# Substitutions in a minibinder against a HAD family hydrolase

The target is a HAD family hydrolase from Pseudonocardiaceae, or possibly one domain of it. The site combines a β-strand near the end of the chain with neighbouring strand and helix surfaces.

Target sequence: MCLDIDDTLIDFSAAGRRSLESLLGRTDLWPLWERITDEHVARVVAGELDYARMHRTRTRAFLAELGVAVEAGEAARFETRRQELLRRCWRLFDDVAPCLEWLAAAGVRLAAVTNASGAHQRDKLDDLGLAGFFDHVAIAGELGVAKPDAAMFHQVCHTLACAPAQAVHVGDKLRTDALGARDAGLGAVWLHR

Starting minibinder, 63 residues: MKKAKKTRKENGKTLAVALYDGVIVAKFSYGFPLSEALILALAPDFEEITEEEYDKLEEELKK

Predicted structure:
Amino acid sequence: MCLDIDDTLIDFSAAGRRSLESLLGRTDLWPLWERITDEHVARVVAGELDYARMHRTRTRAFLAELGVAVEAGEAARFETRRQELLRRCWRLFDDVAPCLEWLAAAGVRLAAVTNASGAHQRDKLDDLGLAGFFDHVAIAGELGVAKPDAAMFHQVCHTLACAPAQAVHVGDKLRTDALGARDAGLGAVWLHR
Amino acid sequence: MKKAKKTRKENGKTLAVALYDGVIVAKFSYGFPLSEALILALAPDFEEITEEEYDKLEEELKK
Repeated sequence: MCLDIDDTLIDFSAAGRRSLESLLGRTDLWPLWERITDEHVARVVAGELDYARMHRTRTRAFLAELGVAVEAGEAARFETRRQELLRRCWRLFDDVAPCLEWLAAAGVRLAAVTNASGAHQRDKLDDLGLAGFFDHVAIAGELGVAKPDAAMFHQVCHTLACAPAQAVHVGDKLRTDALGARDAGLGAVWLHR
Repeated sequence: MKKAKKTRKENGKTLAVALYDGVIVAKFSYGFPLSEALILALAPDFEEITEEEYDKLEEELKK
């Protein structure tokens, strides 16, 4: 079984919102941050931008919308501070650990599959006690491919030694997770909390 | 043709599962256990339903 991480296992939107509000002292900026993040993730998926540069470019674009022009180094420092605050705000959904324990007890092989960067995704799993459940962690920033590209799903299936038809992907994004997995020949669950 | 609604209501919380356009759609209230959502979503016992029944299910889930 393939599982998305953010907003499937981890309440990432809530953590992201709290960290941004703490950093900026404002509660009204999350919709703007989300829109700009979605635009930049779409560029990464299209192969126009890599994840190493995406964080800085997104942060510069976000600040520019607020009328603040910064250099790439200052954007990187902003992003570092934001990520430090975000780590303090990461929380599992309450039902996740019992669910993963149940799947492991049933003998289900598990992979985490995310379109995000590699370094902090493994830190999330470690910090939240989940790393031991996953036989594989597939991170788009490390693989050079991303959901909904079938290559992302097929690489995971190959690593787990299963055919796509033997796998199910669970995620909260219609196009990225559900339609991507369906079109790659996997079972697809579009999960909404 | 749309398949299966499976709806559970417990303590004011709702889980609804349908198969739509080749995708299993599972929507549930905050606090409904993820394991039960996956059990229902992955169960093979889907039934055919009318588009009207599906539309009513979607309206119940739009909160």

All structures and binding effects described here are computed predictions, not laboratory measurements.

The binder's third strand pairs with the target through backbone hydrogen bonds, from binder I24, A26 and F28 to target A188, W190 and H192. Its first helix lies against a largely nonpolar surface that includes target C99, W102, V168 and V170. Each step makes substitutions in the parent, the best design so far, and is judged against it.

## Step 1: K27F + P33E

Binder K27, on the pairing strand, rests against target H192, while loop residue P33 grazes target D95. If K27F + P33E is applied, binding is predicted to go down. The variant has no reliable placement, so neither the aromatic ring nor the new acid can be singled out. The starting design remains the parent.

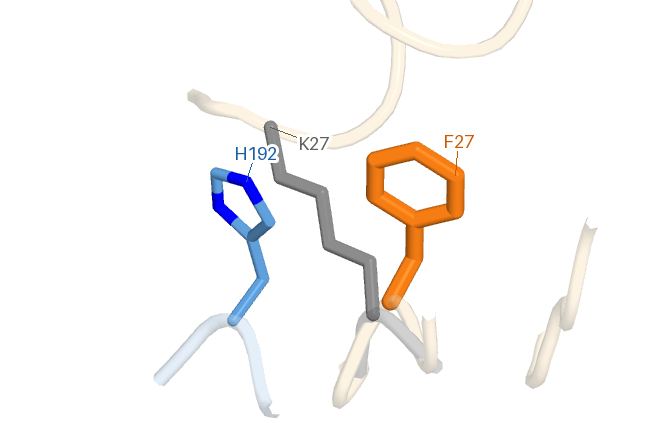
K27F beside target H192, with the old side chain in gray, the new one in orange and the target in blue. The close-ups each come from a single predicted structure, whose polar contacts are dashed; only those that persist from model to model count as bonds in the text.

## Step 2: A41G

Binder A41, in the first helix, lightly touches target V189. For the A41G variant, predicted affinity falls. Its contacts are uncertain, but glycine removes a methyl group and may loosen the helix. Alanine stays.

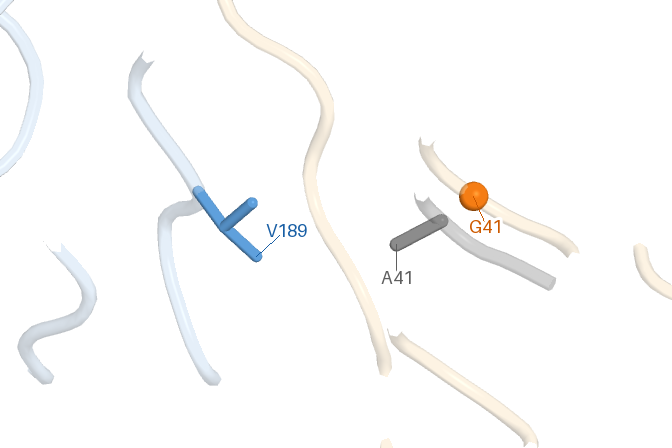
A41G near target V189.

## Step 3: Y30H + L38F

Binder loop residue Y30 brushes target D94, and helix residue L38 sits against target V170. With Y30H + L38F introduced, modelled affinity holds about steady. H30 makes no lasting contact, while F38 reaches target M1, C99, L103 and V170. There appears to be room for a larger nonpolar group at position 38, although the two substitutions could offset each other. Neither is carried forward.

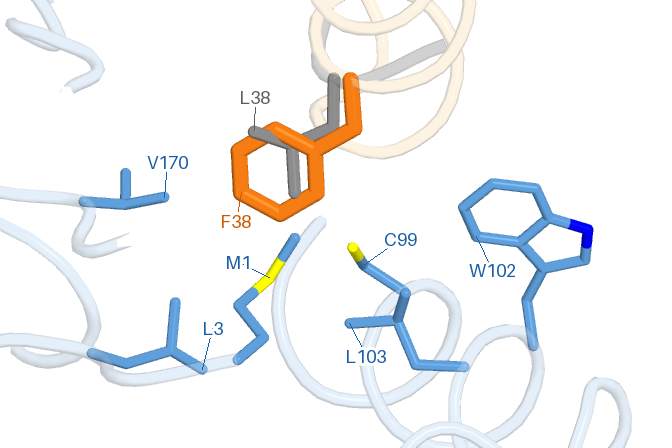
L38F among target M1, C99, W102, L103 and V170.

## Step 4: V23T

Binder V23, on the pairing strand, lies against target A178 and R182. The computed verdict on V23T is greatly reduced binding, and no dependable complex emerges. Threonine has nearly the shape of valine but trades a methyl for a hydroxyl, which suggests that this contact needs to be nonpolar. Valine stays.

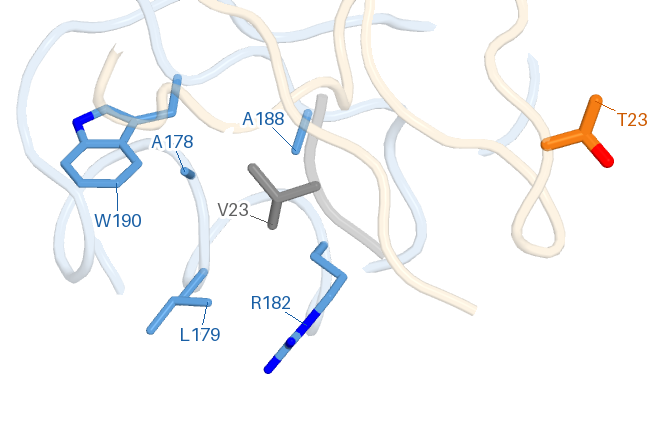
V23T laid onto the parent's pose, near target A178, L179 and R182.

## Step 5: I39F

Binder helix residue I39 leans on target W102. As a result of I39F, predicted affinity decreases sharply. The binder's position becomes uncertain. Aromatic rings can pair well, but a long, rigid phenylalanine may not fit where isoleucine meets this tryptophan. The parent is unchanged.

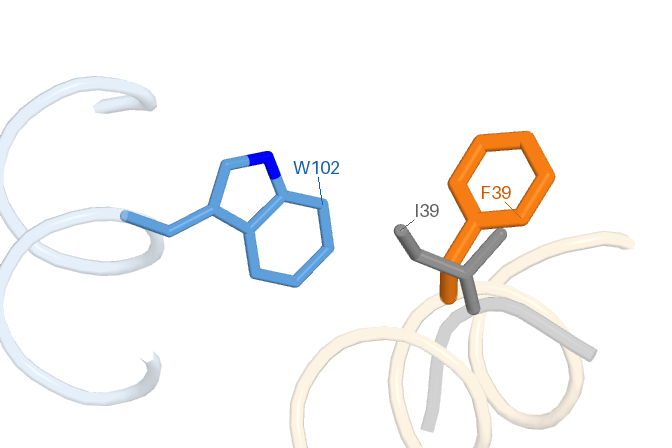
I39F beside target W102.

## Step 6: A41Y

Binder A41, in slight contact with target V189, now becomes tyrosine. If A41Y is applied, binding is expected to go down steeply. No trustworthy contacts can be read, though crowding is a plausible cause. Together with the glycine result, this suggests that the position suits a small, helix-favoring residue, and alanine is kept.

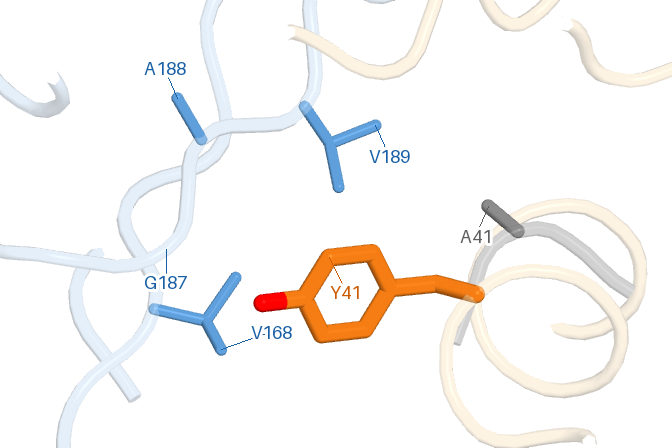
A41Y near target V168, A188 and V189.

## Step 7: D21E + L38A

Binder loop residue D21 holds target R182 by a salt bridge and a backbone hydrogen bond, and L38 covers target V170. For the D21E + L38A variant, modelled affinity falls a long way, with no well-defined bound arrangement. Glutamate keeps the charge but changes its reach, while alanine may leave a nonpolar gap. Either could be responsible, and both are dropped.

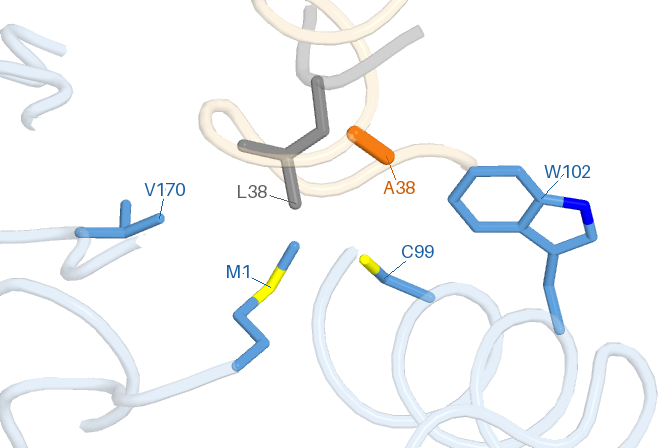
L38A superimposed on the parent's pose, with target M1, C99, W102 and V170.

## Step 8: F28M + L34F

Binder F28 contacts target L191 and R193 and pairs with the backbone of H192. Binder L34, in the helix, meets target D95, C99 and L191 and makes a backbone hydrogen bond to D95. With F28M + L34F introduced, predicted affinity falls sharply. The complex cannot be placed with confidence. Both replacements are hydrophobic, so shape probably matters around target L191, though their effects cannot be separated. The parent stands.

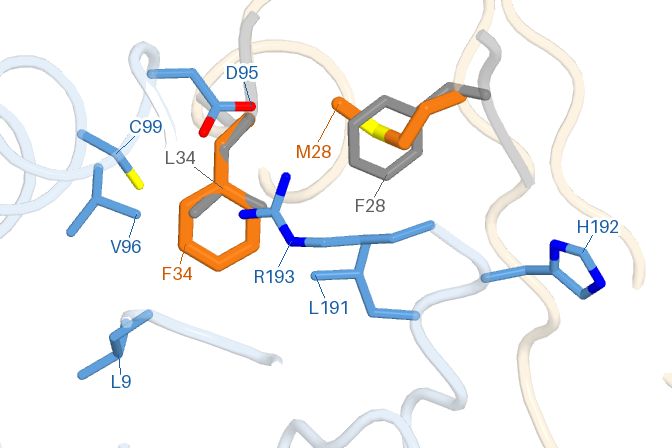
F28M + L34F near target D95, C99, L191 and R193.

## Step 9: P33G + L34E

Binder P33 skims target D95, and L34 nestles among target D95, C99 and L191. The predicted verdict on P33G + L34E is much weaker binding. No reliable geometry results. Glutamate would bring a negative charge to a partly nonpolar patch beside an aspartate, and glycine may slacken the approach to the helix. Neither is retained.

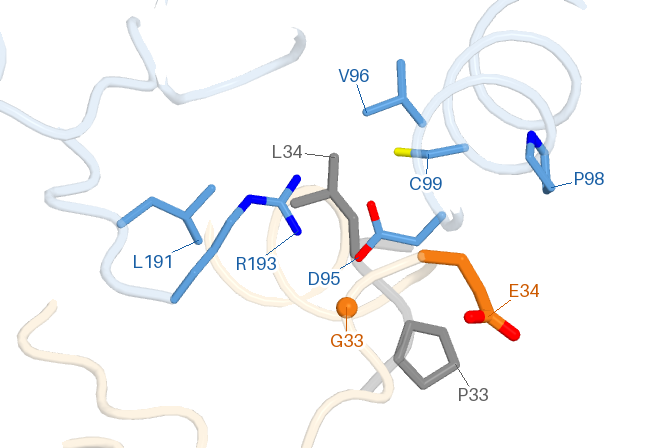
P33G + L34E laid onto the parent's pose, near target D95, P98, C99 and L191.

## Step 10: A37H

Binder helix residue A37 has no persistent contact with the target. As a result of A37H, computed affinity decreases greatly. The variant has no settled position, and the parent's contacts do not explain the loss. Histidine may be too bulky for the packing around the helix. Alanine stays.

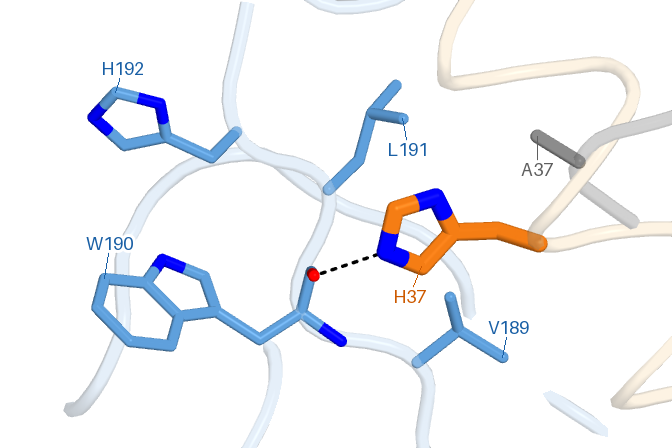
A37H with target V189, W190, L191 and H192.

## Step 11: L38Y + I39W

Binder L38 and I39 meet target V170 and W102, respectively. If L38Y + I39W is applied, binding is predicted to go down severely. The new contacts are unresolved. Tryptophan may repeat the difficulty of I39F, and tyrosine may bury a hydroxyl that the apparently tolerated F38 lacks. Both are set aside.

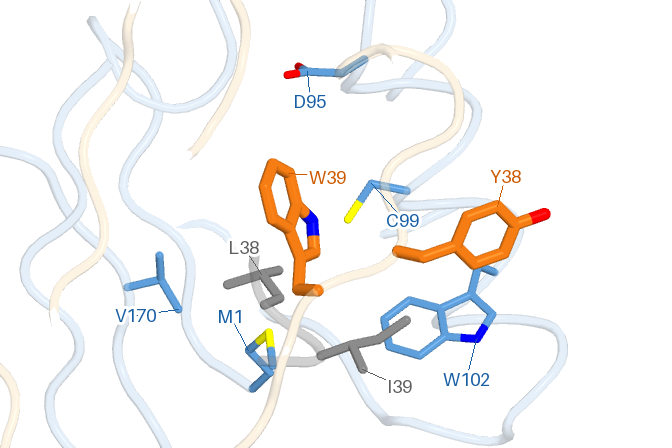
L38Y + I39W superimposed on the parent's pose, with target M1, C99, W102 and V170.

## Step 12: F28K

Binder F28 lies against target L191 and R193, with its backbone bonded to H192. For the F28K variant, predicted affinity falls, and no convincing pose is found. Lysine probably covers the leucine less well than a ring does, and it would put positive charge near an arginine. Phenylalanine stays.

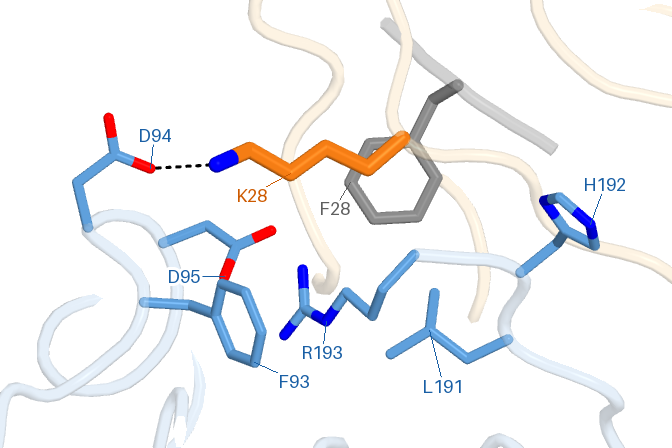
F28K near target D95, L191, H192 and R193.

## Step 13: A26V

Binder A26 forms backbone hydrogen bonds with target W190 and H192. With A26V introduced, modelled affinity rises. V26 keeps those bonds and adds side-chain contact with target V189 and L191. Valine likely fills spare nonpolar space, and its branched side chain also suits a β-strand. This variant becomes the parent.

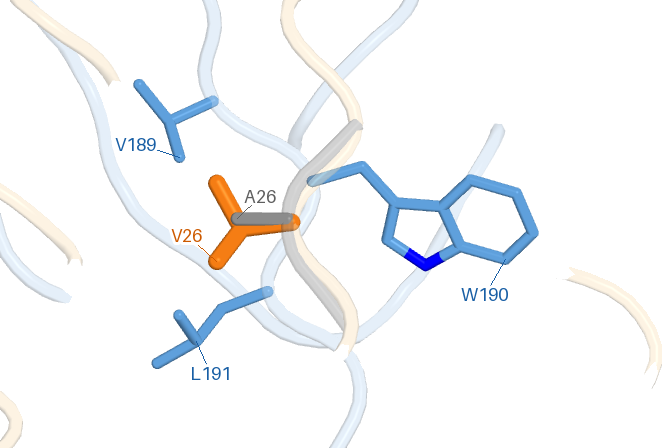
A26V beside target V189, W190 and L191.

## Step 14: K5L

Binder K5, on the first strand, has no stable contact with the target. The computed verdict on K5L is reduced binding. L5 makes no stable contact either, but the backbone bond between binder F28 and target H192 disappears. The effect is presumably indirect, by a route the contacts do not reveal. Lysine is kept.

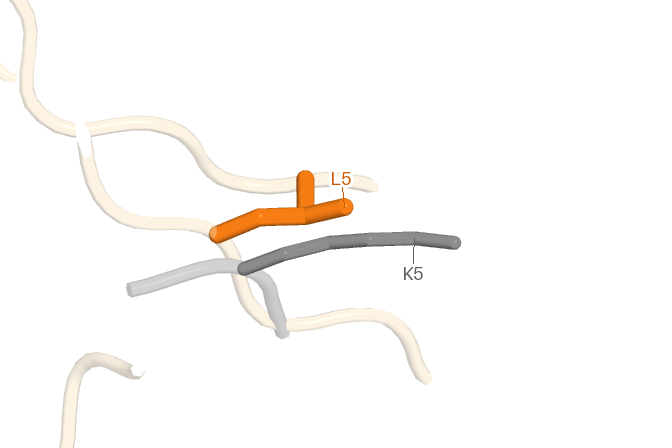
K5L, with no target residue close enough to be drawn.

## Step 15: V26I

Binder V26 touches target V189 and L191 while pairing with W190 and H192. As a result of V26I, predicted affinity decreases. I26 preserves these interactions, but binder L38 loses contact with target V170. The extra carbon may nudge the helix aside, which would make valine a better fit than either the smaller alanine or the larger isoleucine. V26 stays.

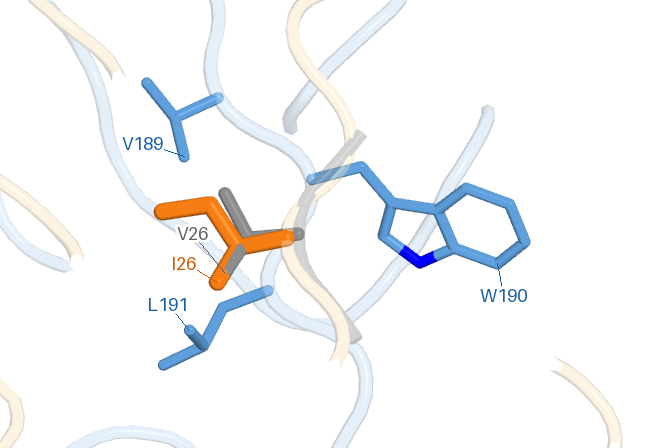
V26I beside target V189, W190 and L191.

## Step 16: V26Q + K27T

Binder V26 covers target V189 and L191, and K27 lies along target H192. If V26Q + K27T is applied, binding is expected to go down sharply. The variant cannot be positioned reliably. Glutamine seems too long and polar for the space valine fills, and threonine may not reach the histidine, but their shares are unknown. Both are discarded.

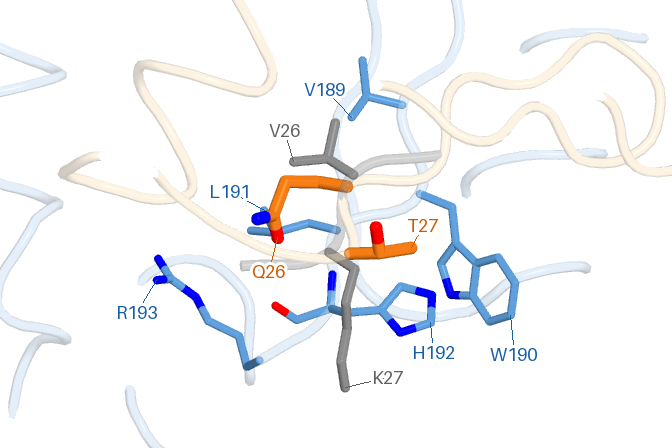
V26Q + K27T along target V189, W190, L191 and H192.

## Step 17: V26A + S35A

Binder V26, against target V189 and L191, returns to alanine, and helix residue S35, against target C99 and W102, also becomes alanine. For this variant, predicted affinity falls far below the parent's, with no dependable pose. The reversion presumably gives up the packing gained in step 13. However, only S35A distinguishes this variant from the starting design, which has a defined interface, so the serine probably matters too. The parent is retained.

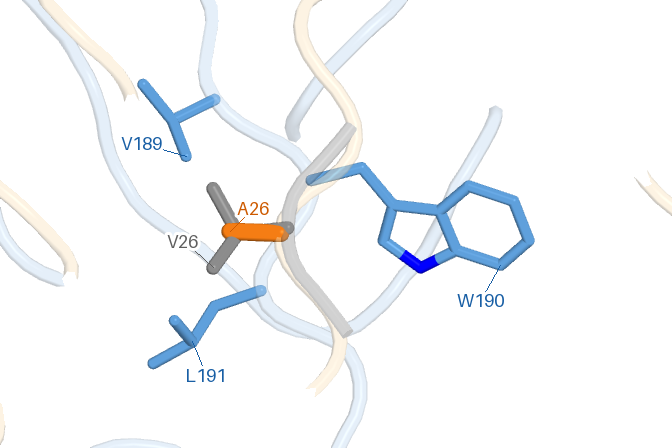
V26A beside target V189, W190 and L191.

## Step 18: V25S + F46Y

Binder strand residue V25 rests on target W190, while loop residue F46 has no consistent target contact. With V25S + F46Y introduced, predicted affinity rises greatly. S25 only grazes target W190 and H192, and Y46 still makes no consistent contact.

Elsewhere, binder F28 gains contact with target D95 while losing its contact with R193 and its backbone bond to H192. Binder L61, in the second helix, gains a backbone hydrogen bond to target H192, and binder L34 loses its own to target D95. A resettling of the interface may underlie the gain, but neither substitution can be credited alone. Both are carried forward.

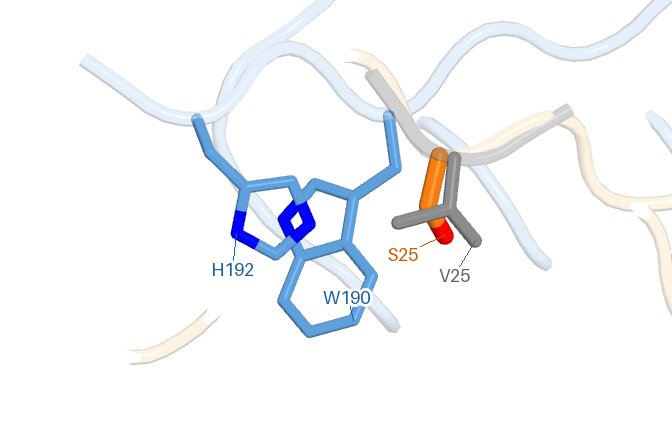
V25S near target W190 and H192.

## The resulting design

The best design carries V25S + A26V + F46Y. It has a confidently modelled interface and is predicted to bind far better than the starting design.

Final sequence: MKKAKKTRKENGKTLAVALYDGVISVKFSYGFPLSEALILALAPDYEEITEEEYDKLEEELKK

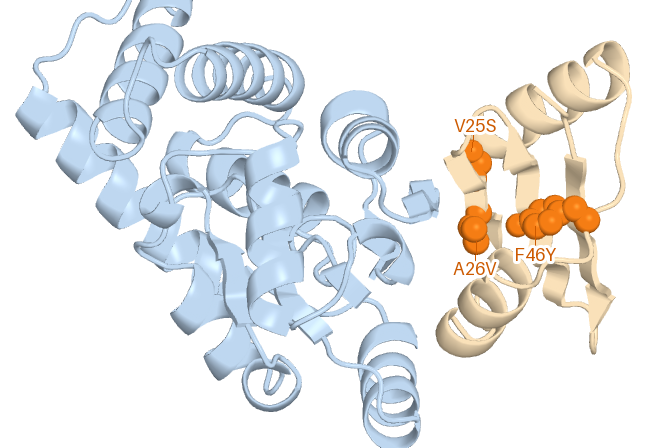
The whole final complex, with the target in pale blue, the binder in pale orange and the side chains changed by V25S + A26V + F46Y as orange spheres.

## What this target wants from a binder

The predictions favor a strand that pairs with target A188, W190 and H192 through the backbones of binder I24 and V26. Valine is the best residue tried at position 26, where it covers target V189 and L191. At one end, acidic D21 and nonpolar V23 of the binder engage target R182. At the other, binder K27 meets target H192, aromatic F28 covers target D95 and L191, and Y30 hydrogen-bonds to target D94. Binder S25 and Y46 are favored as a pair, despite little direct contact.

On the binder's first helix, the preferred surface has aliphatic L34, L38, I39 and L42, with the small S35 against target C99 and W102. Position 38 appears to accept phenylalanine, while positions 37 and 41 do best as alanine among the residues tried.

The predictions argue against a hydroxyl at binder position 23, positive charge at 28, more bulk than valine at 26, aromatic rings at 39, large side chains at 37 or 41, and glycine at 41. They favor nonpolar side chains sized to the space available, rather than added bulk for its own sake.